Scientist: The target is the ribonuclease VapC from Halorubraceae: MKVLDATFLIDYGNEVDAAAKYLLDHSDEQFCIPAPVYTEYLLGTVHSNASTDIDAARAELSWADVIETDESTAVRAAELGDEIGPEGPELTAIDGLVAAVADELNATLVSRDNDLTHAAAREVLAVDDYRA

The starting binder is a nanobody, numbered sequentially along its chain: QVQLVESGGGLVQPGGSLRLSCAASGFTFKDYILYWVRQAPGKGPEWLSHMISSGVPGKYTDSVKGRFTISRDNAKNTLYLQMNSLKPDDTAVYYCVARRIGKKGLNYWGQGTQVTVSS

Predicted structure:
Amino acid sequence: MKVLDATFLIDYGNEVDAAAKYLLDHSDEQFCIPAPVYTEYLLGTVHSNASTDIDAARAELSWADVIETDESTAVRAAELGDEIGPEGPELTAIDGLVAAVADELNATLVSRDNDLTHAAAREVLAVDDYRA
Amino acid sequence: QVQLVESGGGLVQPGGSLRLSCAASGFTFKDYILYWVRQAPGKGPEWLSHMISSGVPGKYTDSVKGRFTISRDNAKNTLYLQMNSLKPDDTAVYYCVARRIGKKGLNYWGQGTQVTVSS
Repeated sequence: MKVLDATFLIDYGNEVDAAAKYLLDHSDEQFCIPAPVYTEYLLGTVHSNASTDIDAARAELSWADVIETDESTAVRAAELGDEIGPEGPELTAIDGLVAAVADELNATLVSRDNDLTHAAAREVLAVDDYRA
Repeated sequence: QVQLVESGGGLVQPGGSLRLSCAASGFTFKDYILYWVRQAPGKGPEWLSHMISSGVPGKYTDSVKGRFTISRDNAKNTLYLQMNSLKPDDTAVYYCVARRIGKKGLNYWGQGTQVTVSS
């Protein structure tokens, strides 16, 4: 099971070969998108056009499952930030929620983000840098 | 060429069951995600669930969750939709859809099969 972050979806949307290759190489696995990441993707398509077909934008990601976030996800995000420690990266709210979803699902986080791929974060989380 | 042929539609009473089949050909099955999509009269398409190459279904849309089951038979290159506890609101054309993994905007659609749930 793989959890995708915003950096992955940006590269997918821009048809970057590394993102497409990662999906093909793991075509037997479930892909999950945390709801905040899904929100960023949809808002990105809205900002590109004066009139947006939201149903078409949702269909573009129909190969993945959207994972809801709640109070327990938020608490887990803070706990993961604490476990990374003061010498590690300071996660944004969105990066924290992505990490928490991956942790709760026992999934590998798929990202090229410098904070999520940082060595201190990798001691706490399973992370694949799909460009490395 | 990708080809998708749906079958198993028909007229059924409320509370009944129906099994749809989609015979798939012309592609490497692991390179594609398969879907069931339905379109009711005057409504947009509703993506019910998807199926990955390992045989694990995606999340079902709330309107069918617990009543419908997507499955596949790799030996037959066939996708199934088991529909139980059918309601009049399930009346629609049901399509089998294939999307190539990692490609945007490339969806192959079958011709559809009509399901009518009526007394």

Where does it sit?

Colleague: On a largely acidic surface that includes the target's helical Y12, L23, L24 and E60, loop residues E15, S27 to Q30, S62 and W63, and strand residue D65. All structures and binding outcomes here are computed predictions, not measurements.

Scientist: The first round is G55->E + G105->S. The binder's G55, in CDR2, has no stable contact, while G105, in CDR3, hydrogen-bonds through its backbone to the target's E60. What is the predicted effect?

Colleague: Improvement. E55 rests against the target's D28, and S105 grazes E15. The pose shifts: the binder's K59 gains a salt bridge to D65 and its D31 reaches L24, while its W47 leaves A59. The repositioning may matter more than either side chain. Both edits enter the working design.

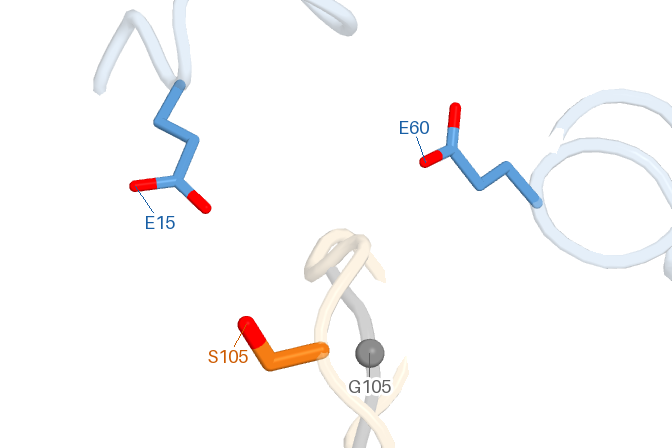
G105->S near target E15 and E60, with the old side chain gray, the new one orange and target residues blue. Throughout, dashed lines are the polar contacts of just the one model drawn; only those that persist from model to model count as bonds in the text.

Scientist: V56->T alters a CDR2 valine lying against the target's E29. Is that a predicted gain or loss?

Colleague: Seemingly a loss. Threonine only brushes the target's S27 and D28, and the binder's S53 loses its hydrogen bond to S27. Swapping a methyl for a hydroxyl probably unsettles the loop's packing. Valine stays.

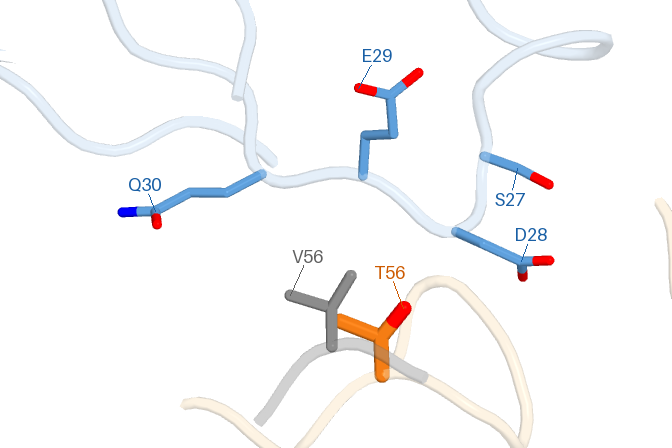
V56->T with target S27, D28, E29 and Q30.

Scientist: E55->G + K104->E removes the glutamate beside the target's D28 and a CDR3 lysine touching Y12, G13 and E60. What would you expect?

Colleague: Much weaker binding, likely, with no reliable pose. A negative charge near the target's E15 and E60 could be repelled, though both edits may contribute.

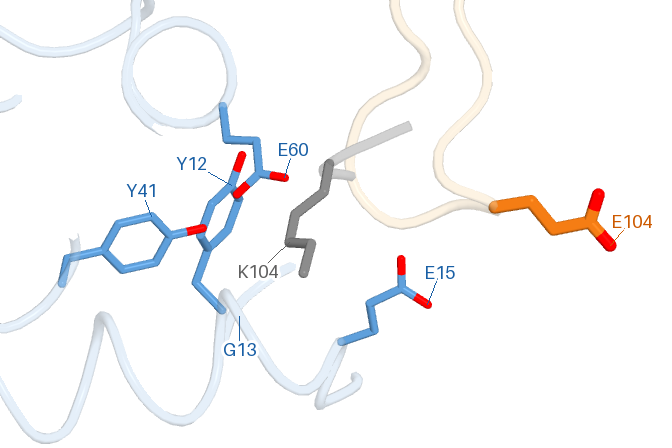
K104->E overlaid on the earlier pose, with target Y12, G13, E15 and E60.

Scientist: In I33->T + I52->S, the CDR1 isoleucine lies against the target's W63 and the CDR2 isoleucine against F31. How does predicted engagement change?

Colleague: It weakens sharply, and no placement is convincing. Smaller, polar side chains presumably cover those aromatic rings poorly, but the two effects can't be separated.

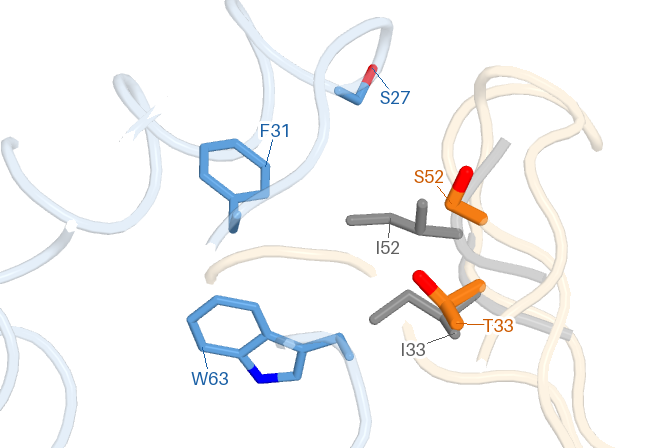
I33->T + I52->S overlaid on the earlier pose, with target S27, F31 and W63.

Scientist: Take Y35->R + G102->Y. Y35, in CDR1, hydrogen-bonds to the target's S62, and G102, in CDR3, skims Y12, A20 and L23. Would this be preferred over the working design?

Colleague: No, the working design is predicted to bind far better. The variant has no dependable pose. Arginine may not reproduce the tyrosine's hydrogen bond, and a ring at 102 may not fit.

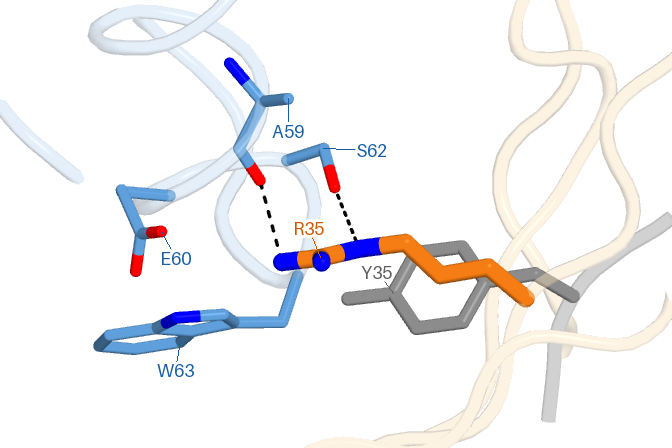
Y35->R with target A59, E60, S62 and W63.

Scientist: G102->L changes only that glycine, with its faint contacts. What is the prediction, briefly?

Colleague: A steep decline, without a credible pose. Leucine might seem suited to the target's A20 and L23, but there may be no room, or the loop may need a backbone shape that glycine adopts most easily.

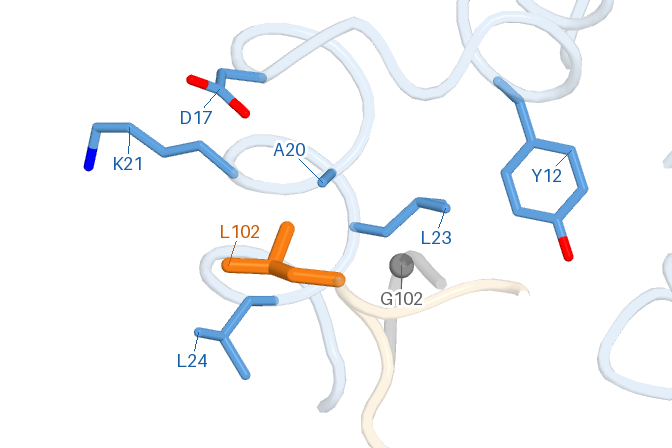
G102->L overlaid on the earlier pose, with target Y12, A20, L23 and L24.

Scientist: R99->L + G102->K changes the same glycine and a CDR3 arginine that hydrogen-bonds to the backbone of the target's A59. Gain or loss?

Colleague: A large predicted loss, with the pose unresolved. Leucine's side chain cannot donate that bond. Still, aromatic, aliphatic and charged replacements at 102 have all accompanied severe losses, so losing glycine could be enough.

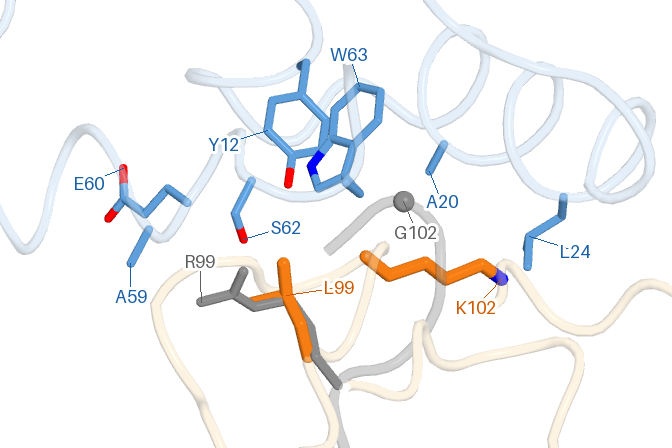
R99->L + G102->K with target Y12, A20, L24, A59 and E60.

Scientist: S53->Y + V56->A falls within CDR2, where S53 hydrogen-bonds to the backbone of the target's S27 and V56 meets E29. What should I expect?

Colleague: Expect far weaker binding. No trustworthy pose emerges. Tyrosine is probably too long to keep serine's close hydrogen bond, and alanine offers less packing surface. Either could be responsible.

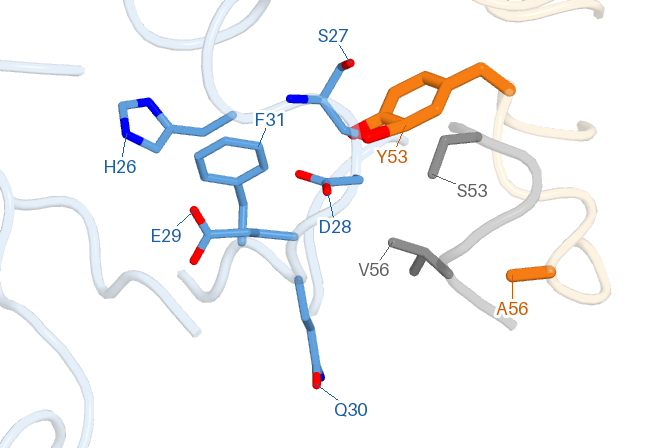
S53->Y + V56->A with target S27, D28, E29 and Q30.

Scientist: D31->V replaces a CDR1 aspartate resting on the target's L24. What happens to engagement?

Colleague: It is predicted to weaken greatly, leaving the placement uncertain. The contacts don't explain this, since valine ought to suit a leucine neighbour. Perhaps aspartate supports the shape of CDR1.

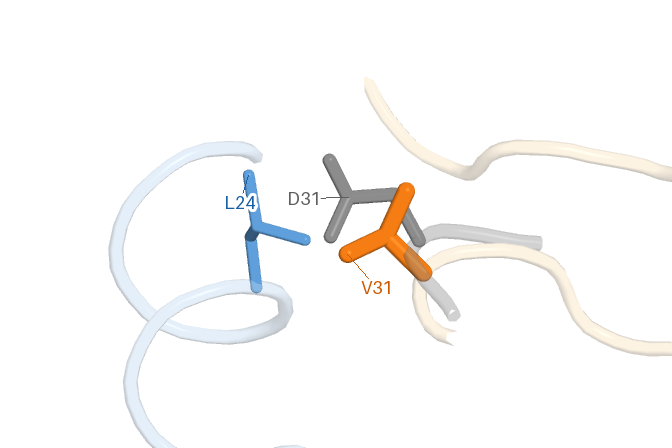
D31->V overlaid on the earlier pose, with target L24.

Scientist: R100->H replaces a CDR3 arginine that hardly reaches the target's L24. Is the variant preferable?

Colleague: Yes, it is predicted to bind better. Histidine settles against L24, where a compact, mostly neutral ring plausibly fits better than a long charged chain. The binder's K103 gains packing and a hydrogen bond with the target's E15, although K104 loses its bond to G13. H100 joins the working design.

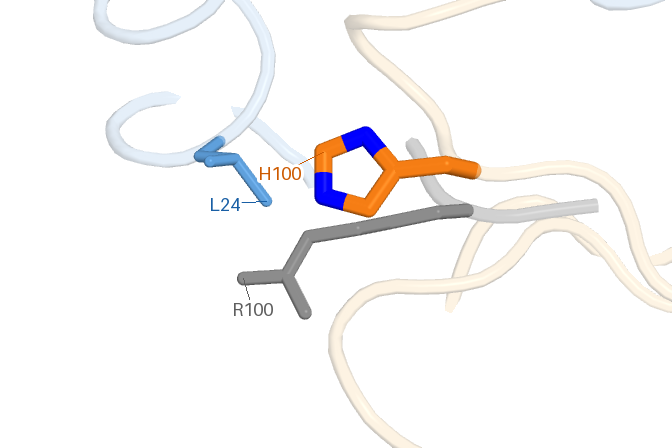
R100->H with target L24.

Scientist: Consider D31->N + I101->E. D31 touches the target's L24, and I101, in CDR3, nestles against L23, L24 and S27. Your short forecast?

Colleague: A severe decline, with no reliable pose. Placing a charge against two leucines is probably costly. But valine at 31 also fares badly, so asparagine can't be assumed harmless.

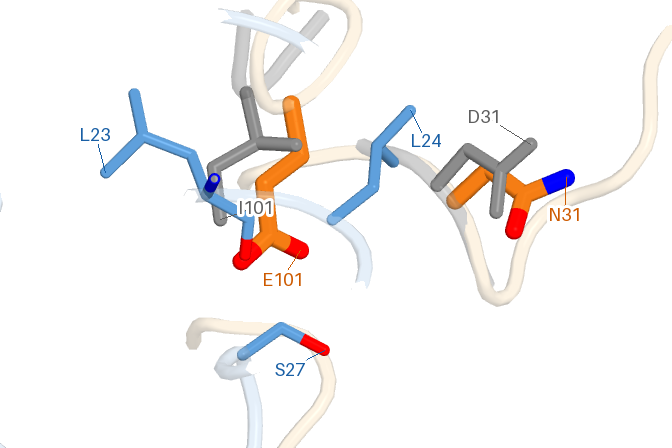
D31->N + I101->E overlaid on the earlier pose, with target L23, L24 and S27.

Scientist: Now K104->L + S105->G. In the working design, K104 lies along the target's Y12, G13 and E15 and forms a salt bridge with E60. Both K104 and S105 hydrogen-bond to E15. Does the prediction show a gain or a loss?

Colleague: Seemingly a heavy loss, and the binder finds no clear position. Leucine removes the charge and glycine the hydroxyl, which likely loosens the hold on both glutamates.

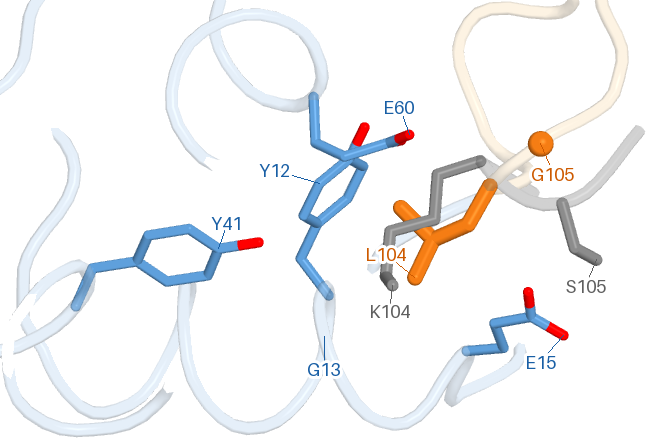
K104->L + S105->G with target Y12, G13, E15 and E60.

Scientist: What would you expect from E55->G alone, removing the side chain that meets the target's D28?

Colleague: Weaker binding, probably. Glycine makes no lasting contact. The binder's S54 picks up D28, but its V56 loses D28 and E29, and its I52 loses W63. Glutamate therefore seems to help despite its acidic neighbour, perhaps by steadying CDR2. This milder loss also suggests that K104->E contributes to the earlier collapse.

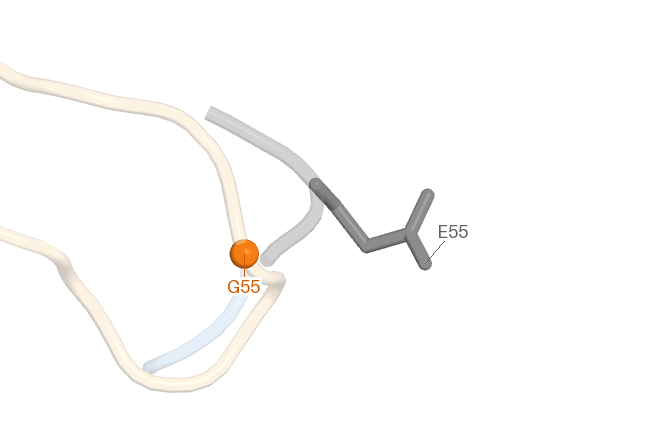
E55->G with the old binder overlaid on the new pose and no target residue near enough to draw.

Scientist: R99->F + K104->A replaces the arginine bonded to the target's A59 backbone and the lysine paired with E60. How is engagement affected?

Colleague: It weakens greatly in the prediction. F99 has no consistent contact, and A104 keeps only packing against E60. The binder's H100 also leaves L24, and its K103 loses the hydrogen bond to E15. Removing two positive charges may loosen CDR3 broadly, though neither edit is isolated.

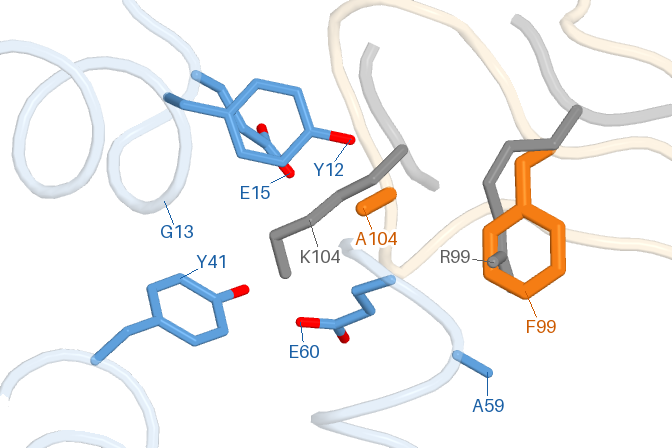
R99->F + K104->A with target Y12, E15, A59 and E60.

Scientist: In I101->W + K103->N, I101 sits against the target's L23, L24 and S27, while K103 contacts E15 and A20 and forms a salt bridge with D17. Is this favored over the working design?

Colleague: No, the working design is predicted to bind far better, and the variant lacks a convincing pose. Tryptophan may be too bulky for that patch, and asparagine cannot form the salt bridge.

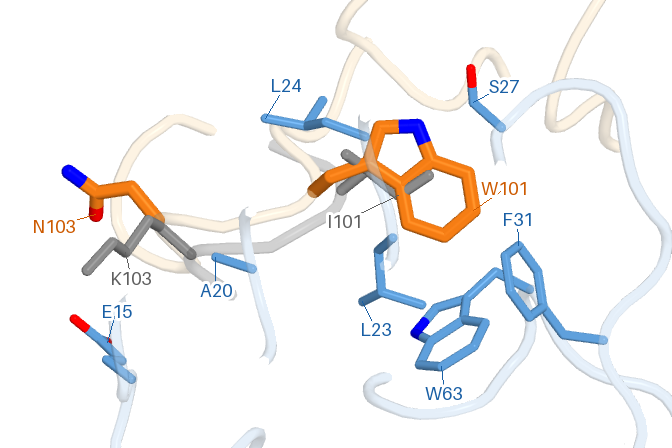
I101->W + K103->N with target E15, A20, L23, L24 and S27.

Scientist: Which design comes out best overall?

Colleague: The one carrying G55->E + R100->H + G105->S. It is predicted to bind far better than the start, with moderate confidence in the interface: QVQLVESGGGLVQPGGSLRLSCAASGFTFKDYILYWVRQAPGKGPEWLSHMISSEVPGKYTDSVKGRFTISRDNAKNTLYLQMNSLKPDDTAVYYCVARHIGKKSLNYWGQGTQVTVSS

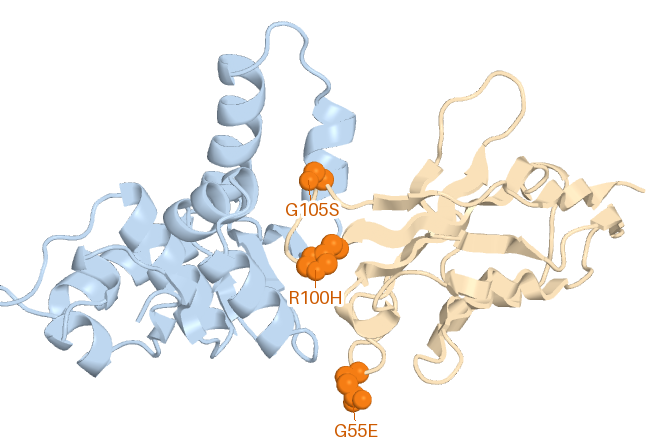
The final complex, target pale blue and binder pale orange, with side chains differing from the start as orange spheres.

Scientist: What does this target want from a binder?

Colleague: The predictions favor a CDR3 that matches both charge and shape. The binder's K103 and K104 pair with the target's D17 and E60, while S105 and R99 hydrogen-bond to E15 and A59. H100 and I101 cover the patch around L24, with glycine at 102.

Elsewhere, they favor the binder's I33 and I52 against the target's W63, Y35 and H50 bonding to S62, S53 bonding to S27, and K59 pairing with D65. Single edits support keeping D31, E55, V56, H100 and G102, while the other preferences rest on paired edits or contacts alone.

They disfavor removing CDR3's lysines, making the isoleucines polar, or adding bulk at 53, 101 or 102. A hydrophobic neighbour on the target does not guarantee that a greasier side chain will help.